The target is the inhibitor of sigma-G, Gin, from Bacillales.

Target sequence: MTSIIDRMISINNYKNKVKWCVICDQGWVEILKEAKSNKLILCCSECESTWEHPNYVHNAEKASSTDELLVEPDDDEIKHWEKYIIER

Starting nanobody, numbered sequentially along its chain: QVQLVETGGGLVQAGGSLRLSCAASGNIFSHLYLGWYRQAPGKQRELVAAISSGGRTLYADSVQGRFTISRDNAKNAVYLQMNSLTPEDTAVYFCNAELLVYRRGREILDYWGQGTQVTVSS

Here is the predicted structure of the unmutated complex.
């Protein structure tokens, strides 16, 4: 049975990319959101290292991790961070 | 963990209307993709209607124009307004929720209610 999400969206697109990951060198750091708190977070698509703000994503020493569920934010929620997004 | 509870099922005459409700637990409702499925005796479960986290809707051909799905994020609820019902709409209706999460790429988490019976008499 095809899922609702598979029917409605393409899930393979990288959206809201900020920087190529300095930790693993294998993925993009994207703007995501913690599902429970709605707090914005930066997270690498491959190694899942996280940062609190786009200004810090170049700094490996400021990287952290999270066990929280991460979801895609709405465009309105990230409007103040649009300037950090590559090719969008 | 998201728990889903359906209400509003019951017996209704052909041509009548019912409104199904599904309440979701937790604080992640606004991120959920939500839907209603139904299963009639001897048939496979089929998608009836779906609504995205952003409010876009999708309907099965058999219910287009008669059924309306909606959501209320403040109440953590999704609804199915069913109009112009026929006996062929008789089934157990299930609430479904899906969450797209990011975990080494992307993963879809899936949650189901227990179902509510809708019976449409001729």
């Amino acid at each position: 049975m095809t899922s609702i999400i598979d029917r409605m969206i393409s899930i393979n697109n990288y959206k809201n990319k900020v920087k190529w990951c300095v930790i693993c060198d294998q993925g993009w750091v994207e703007i995501l959101k913690e599902a429970k708190s709605n707090k914005l977070i930066l997270c690498c698509s491959e190694c899942e290292s996280t940062w609190e703000h786009p200004n810090y994503v170049h700094n490996a020493e400021k990287a952290s991790s999270t066990d929280e569920l991460l979801v895609e934010p709405d465009d309105d929620e990230i409007k103040h961070w649009e300037k950090y997004i590559i090719e969008r | 963990q998201v728990q889903l509870v359906e209400t509003g099922g019951g017996l209704v005459q052909a041509g009548g209307s019912l409104r199904l409700s599904c309440a979701a637990s937790g604080n992640i409702f606004s991120h959920l993709y939500l839907g209603w499925y139904r299963q009639a005796p001897g048939k496979q479960r089929e998608l009836v209607a779906a609504i995205s986290s952003g409010g876009r809707t999708l309907y099965a051909d058999s219910v287009q124009g008669r059924f309306t799905i909606s959501r209320d994020n403040a109440k953590n609820a999704v609804y199915l307004q069913m109009n112009s019902l026929t006996p062929e709409d008789t089934a157990v209706y299930f609430c479904n929720a899906e969450l797209l999460v990011y975990r080494r790429g992307r993963e879809i988490l899936d949650y189901w209610g227990q179902g509510t019976q809708v019976t449409v008499s001729s």

All structures and outcomes here are computed predictions, untested by experiment.

Is Ser52Val/Tyr102Leu/Gly105Gln/Ile108Met likely to harm binding? In the starting binder, Ser52 rests on the target's Met8, Gly105 grazes Ser45, and Ile108 packs against Ile5. The binder's Tyr102, in CDR3, covers the target's Leu32 and Leu70 through Glu72, hydrogen bonding to Glu72 and, backbone to backbone, to Leu70. Yes, it is likely harmful. No reliable complex emerges, so there are no contacts to explain why. The starting design remains the incumbent, the best so far.

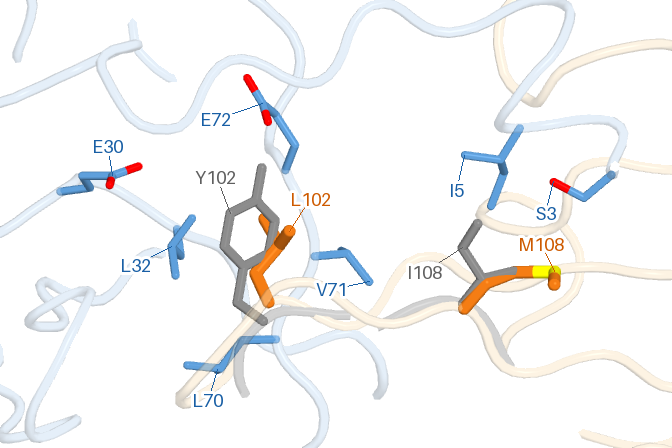
Tyr102Leu and Ile108Met near the target's Ile5, Leu32 and Leu70 through Glu72, with old side chains gray, new ones orange and target residues blue. Only one of the repeated predictions is pictured each time, with dashes for its possible hydrogen bonds; the description keeps to bonds found in a majority of the models.

Does Tyr102Leu alone, with the same tyrosine contacts at stake, make a stronger binder, a weaker one, or no change? A stronger one is predicted, and it becomes the incumbent. Leucine keeps the target's Leu32 and the backbone bond to Leu70, and adds Ser45. The target's Glu72 now forms a salt bridge with the binder's Arg106, so the smaller side chain may free that carboxylate for a charged partner. The first trial's loss evidently involved its other substitutions.

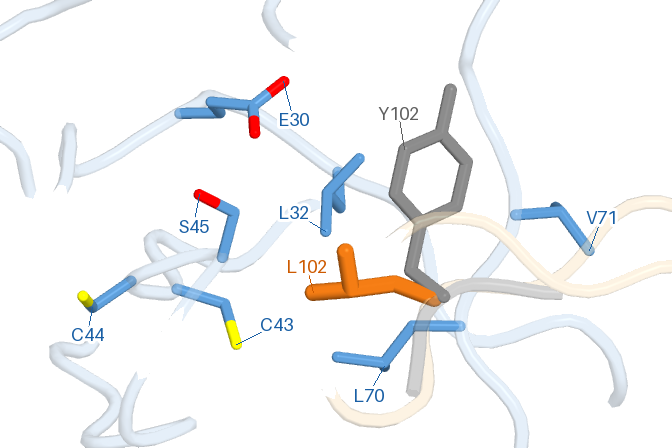
Tyr102Leu beside the target's Leu32, Ser45, Leu70 and Val71.

Consider Thr57Asp/Asn96Arg/Glu98Ser/Arg103Tyr. The binder's Glu98 lies against the target's Ser3, Ile4 and Ile5, hydrogen bonding to both isoleucine backbones. Thr57, Asn96 and Arg103 only brush the target's Met8, Ile4 and Glu48, respectively. Is binding raised, lowered or preserved? The prediction lowers it sharply, with no dependable pose. A carboxylate suits the exposed backbone NH groups at a helix's start, so losing Glu98 is a plausible cause, though not an isolated one.

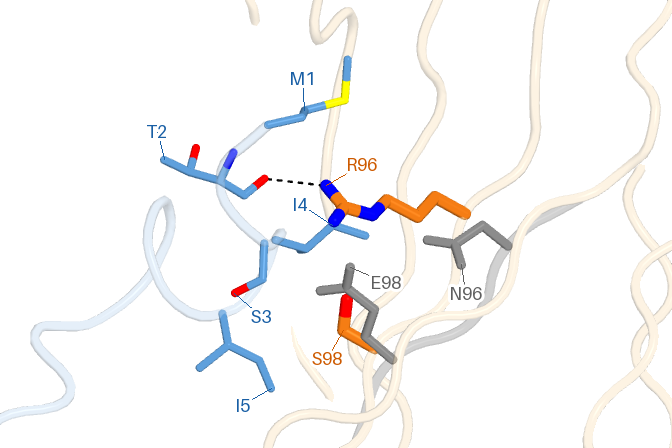
Glu98Ser and Asn96Arg near the target's Met1 through Ile5.

Is binding worse or better with Tyr33Leu/Ile51Phe/Leu99Val/Leu109Ile? The binder's Tyr33, in CDR1, spans the target's Ile4, Ile5, Met8 and Ile9, and Leu99 meets Val71. Ile51 and Leu109 make glancing contact with the target's Met8 and Leu69. Predicted binding is far worse, and the binder cannot be placed confidently. Leucine may be too small to replace the ring across that hydrophobic helix face, but any of the four could contribute.

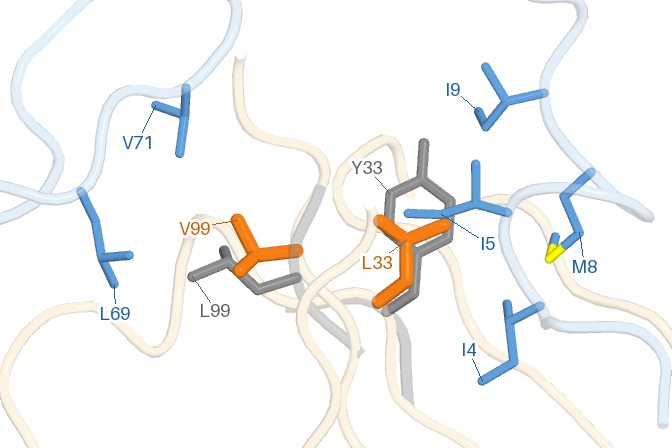
Tyr33Leu and Leu99Val with the target's Ile4, Ile5, Met8, Ile9 and Val71.

Would Ala50Leu, in CDR2 where the binder's alanine sits against the target's Ile4, be harmful? Yes, severely so in the prediction. Leucine touches more, reaching the target's Arg7 and Met8 too, but the binder's Tyr33 loses Met8, Tyr37 loses Ile4, and Ile28 loses Lys36. The added bulk probably wedges the helix away from its other partners.

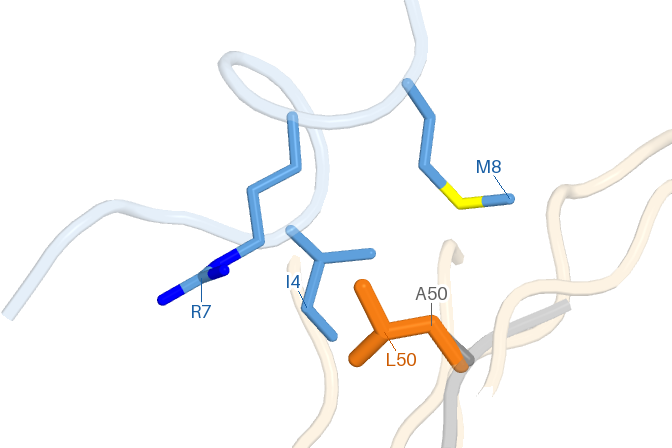
Ala50Leu against the target's Ile4, Arg7 and Met8.

Where does Arg56Phe/Thr57Ile/Val101Thr/Arg104Tyr belong: stronger, weaker or unchanged? The binder's Arg56 packs on the target's Met8 and bonds to its backbone, while Thr57 skims it. Val101 contacts the target's Leu69, and Arg104 lies along Glu48, bonding to it through its own backbone. It is predicted to be weaker. Phe56 keeps the packing without the bond, Ile57 stays peripheral, Thr101 bonds to the target's Leu70 backbone, and Tyr104 leaves Glu48, which pairs with the binder's Arg103 instead. The new contacts apparently do not repay the lost ones.

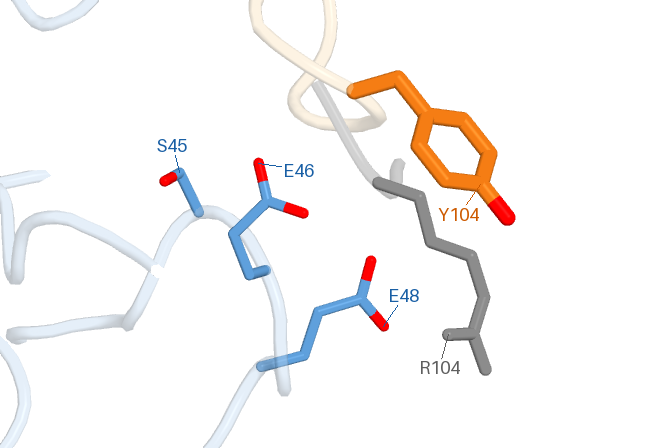
Arg104Tyr near the target's Ser45, Glu46 and Glu48.

In the incumbent, the binder's Gly105 shares a backbone hydrogen bond with the target's Ser45. Does Gly105Asn raise, lower or preserve binding? It lowers predicted binding. Asparagine makes no lasting target contact. This stretch of CDR3 may need glycine's flexibility or small size, which would also fit the earlier result with glutamine.

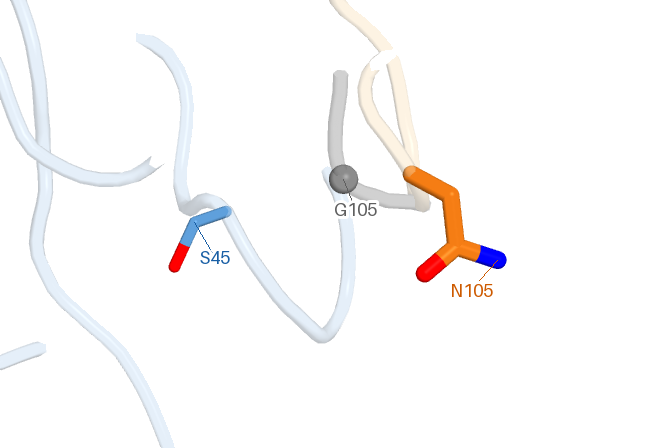
Gly105Asn beside the target's Ser45.

Is Leu34Phe/Ser52Gly/Arg56Phe/Leu58Val worse or better for binding? The binder's Leu34 hardly reaches the target's Ile4, while Ser52, Arg56 and Leu58 surround Met8, with Arg56 bonding to its backbone. It is worse in the prediction. Phe34 stays marginal, only Val58 of the other three still packs on Met8, and the binder's Leu47 loses the target's Ile4. A looser hold on the helix may be responsible.

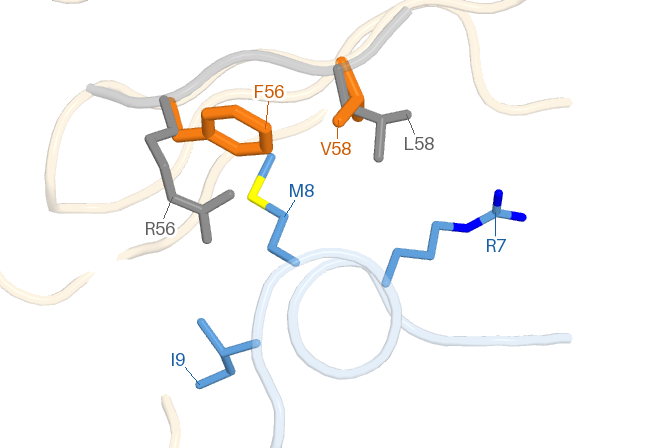
Leu58Val and Arg56Phe near the target's Arg7, Met8 and Ile9.

Is Ser53Lys/Arg56Ile/Leu102Val/Glu107Tyr likely to do harm? The binder's Ser53 and Glu107 have no stable partners on the target, Arg56 holds Met8, and Leu102 touches Leu32 and Ser45 while bonding to Leu70. No, it is likely beneficial, and all four enter the incumbent. Lys53 bonds to the target's Glu72 backbone and forms a salt bridge with Asp74. Val102 packs on the target's Leu32 and Val71, keeping the Leu70 bond. Ile56 only grazes Met8, and Tyr107 finds no steady partner. Pairing lysine with an acidic loop could explain the gain, but credit cannot be divided. The design improves despite losing Met8 contacts and the bond from the binder's Gly105, so neither seems indispensable.

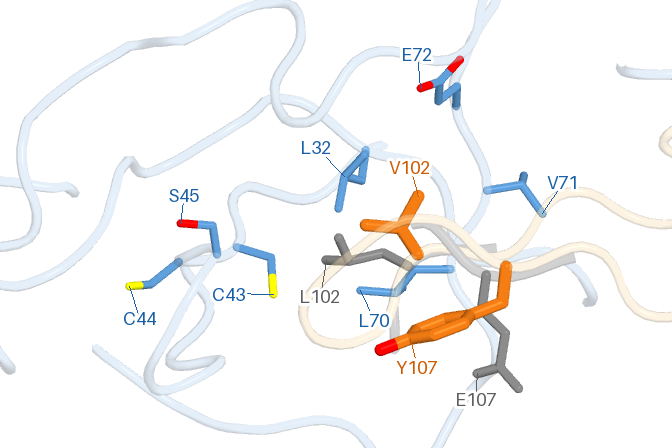
Leu102Val and Glu107Tyr with the target's Leu32, Ser45, Leu70 and Val71.

Does Thr57Tyr/Leu58Asp/Arg104Thr/Arg106Asn give a stronger, weaker or unchanged binder? The binder's Thr57 and Leu58 skirt the target's helix, and Arg104 contacts Glu46 and Glu48. Arg106 packs on the target's Ile11, Asn13 and Tyr14, bonds to the Asn12 and Asn13 backbones, and forms salt bridges with Glu30 and Glu72. A much weaker binder is predicted. Tyr57 remains marginal, Asp58 pairs with the target's Arg7, and Thr104 bonds to Ser45, Glu46 and Glu48. Asn106, however, keeps only Ile11, and the binder's Lys53 loses Asp74. Those losses probably outweigh the new bonds.

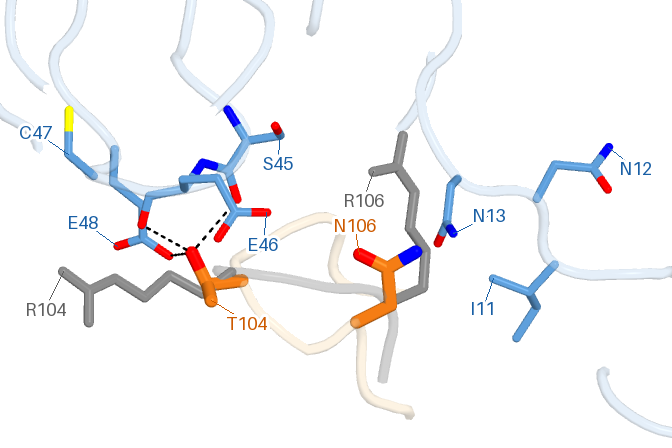
Arg106Asn and Arg104Thr near the target's Ile11 through Asn13 and Ser45 through Glu48.

Consider Leu99Trp, where the binder's CDR3 leucine packs against the target's Val71. Does binding rise, fall or hold? It is predicted to fall steeply. Tryptophan contacts the target's Leu69 instead, while the binder's Ile28, His31 and Lys53 lose their links to Ala35, Asn38 and Asp74. The site seems fitted to leucine, with the large ring displacing neighboring loops.

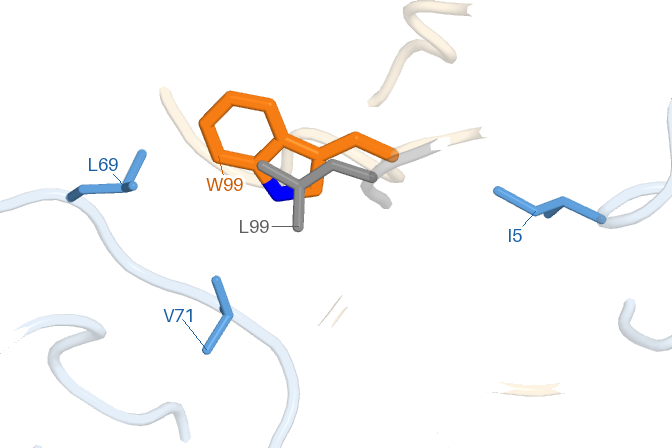
Leu99Trp near the target's Ile5, Leu69 and Val71.

Is binding worse or better with Arg106Thr alone, replacing the binder arginine that links the target's Ile11 through Tyr14 loop with Glu30 and Glu72? Far worse, according to the prediction. Threonine retains only Ile11, and the binder's Lys53 loses both its target partners. Like asparagine, threonine lacks the reach and charge to serve both glutamates, and this time the loss traces to one substitution.

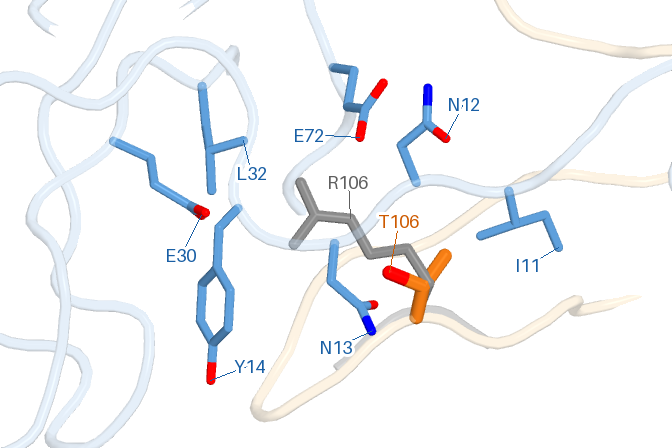
Arg106Thr among the target's Ile11 through Tyr14, Glu30 and Glu72.

Would Ile28Phe/Tyr33Asp/Leu100Phe/Val102Gly harm binding? The binder's Ile28 covers the target's Ala35 and Lys36, and Tyr33 covers Ile4, Ile5 and Met8. Leu100 meets the target's Ile11, while Val102 packs on Leu32 and Val71 and bonds to Leu70. Yes, great harm is predicted, and no credible pose remains. Putting a charge against the hydrophobic helix and removing the side chain at binder position 102 are both plausible causes.

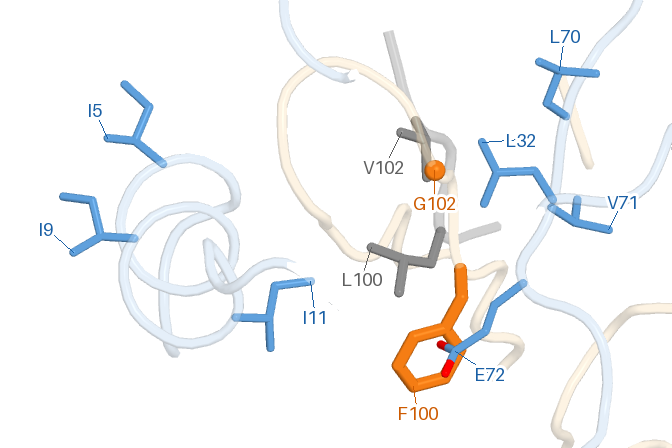
Leu100Phe and Val102Gly near the target's Ile11, Leu32, Leu70 and Val71.

The binder's Asn96, at the base of CDR3, scarcely reaches the target's Ile4. Is Asn96Phe stronger, weaker or no different? It is predicted to be weaker. The ring does pack on Ile4, so the contacts do not explain the loss.

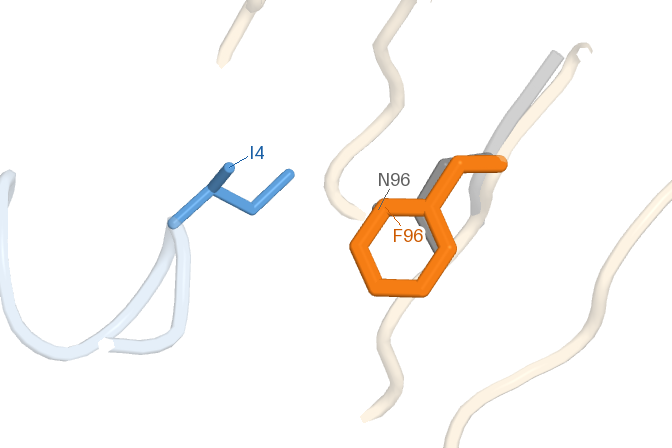
Asn96Phe beside the target's Ile4.

Consider His31Asn in CDR1. The binder's histidine lies against the target's Lys33, Ala35 and Val71, and hydrogen bonds to Asn38 and the Ala35 backbone. Does the substitution raise, lower or preserve binding? It raises predicted binding and joins the incumbent. Asparagine gives up the packing but keeps both bonds and adds one to the target's Lys33. A compact amide, able to donate and accept at once, seems to suit this polar site.

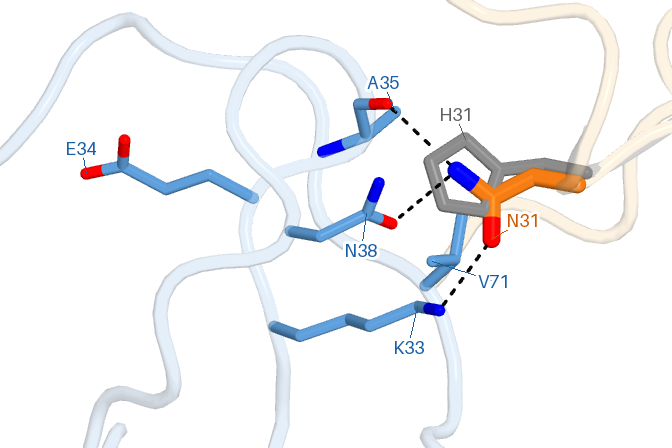
His31Asn among the target's Lys33, Ala35, Asn38 and Val71.

Is binding worse or better with Ile28Val, which shortens the binder side chain resting on the target's Ala35 and Lys36? Neither: the prediction is about the same, and the incumbent stays. Valine keeps both contacts, although the binder's Asn27 loses Lys36. The extra carbon apparently matters little.

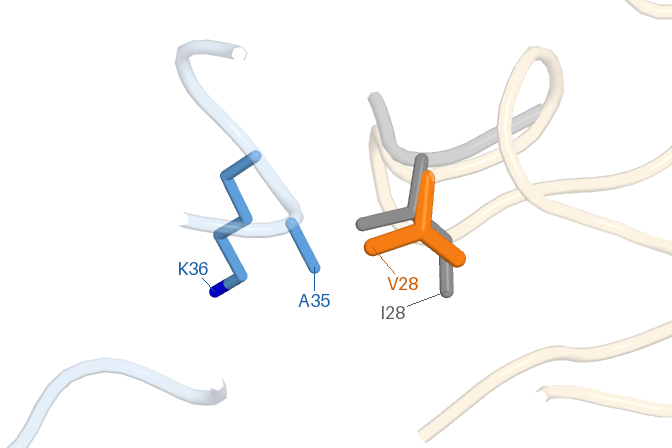
Ile28Val against the target's Ala35 and Lys36.

Is Ile28Leu/Asn96Trp/Leu99Tyr/Arg106Asn likely to be harmful? The binder's Ile28 meets the target's Ala35 and Lys36, Asn96 grazes Ile4, Leu99 touches Val71, and Arg106 ties the Ile11 loop to Glu30 and Glu72. Yes, it is likely very harmful, yielding no trustworthy complex. The result echoes the separate losses from aromatics at binder positions 96 and 99 and from removing Arg106, without showing which dominates.

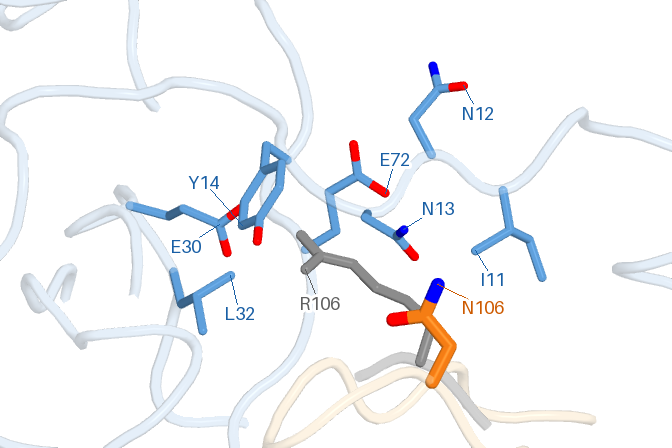
Arg106Asn near the target's Ile11 through Tyr14, Glu30 and Glu72.

The binder's Arg104 lies along the target's Glu46 and Glu48. Does Arg104Lys make a stronger binder, a weaker one, or no change? Essentially no change is predicted, so arginine stays. Lysine packs on Glu48 and bonds to it through its own backbone. Either long, positive side chain seems acceptable beside this acidic patch.

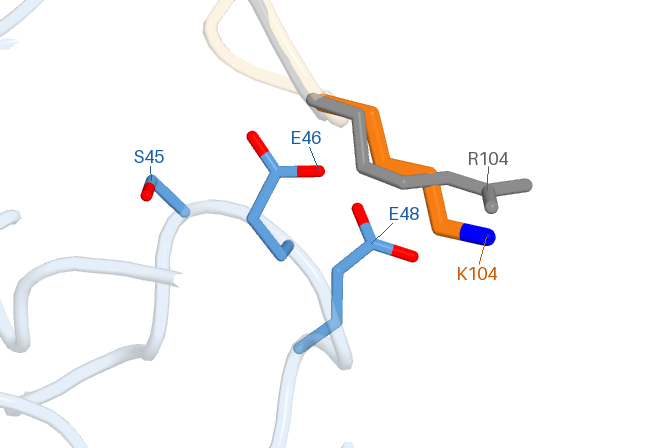
Arg104Lys near the target's Ser45, Glu46 and Glu48.

The best design overall carries His31Asn/Ser53Lys/Arg56Ile/Tyr102Val/Glu107Tyr. It has a confidently modelled interface and is predicted to bind far better than the start.

Final sequence: QVQLVETGGGLVQAGGSLRLSCAASGNIFSNLYLGWYRQAPGKQRELVAAISKGGITLYADSVQGRFTISRDNAKNAVYLQMNSLTPEDTAVYFCNAELLVVRRGRYILDYWGQGTQVTVSS

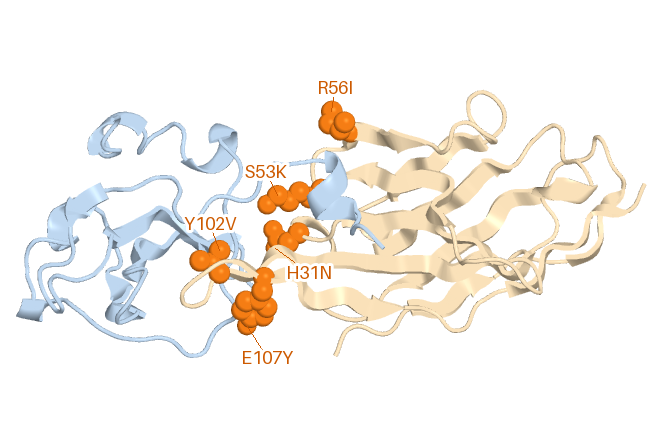
The whole final complex, with the target pale blue, the binder pale orange and side chains that differ from the start as orange spheres.

Against the target's Ile4, Ile5 and Met8 helix face, the predictions favor a snug hydrophobic surface built around the binder's Tyr33 and a small Ala50, with Glu98 bonding to the helix backbone. Tyr33 and Glu98 were changed only in groups, so their importance is less certain. Along the target's Leu32, Leu70 and Val71, moderate aliphatic side chains fare best: leucine at binder position 99, and valine or leucine at 102 with its backbone bond intact.

The target's acidic residues favor long, positive partners on the binder: above all Arg106 for Glu30 and Glu72, probably Lys53 for Asp74, and arginine or lysine at 104 beside Glu48. In CDR1, asparagine at 31 suits the target's Lys33, Ala35 and Asn38, and either isoleucine or valine serves at 28. The predictions discourage bulk at binder positions 50, 96 and 99, replacing Gly105, and shortening Arg106, even when a substitution brings new contacts of its own.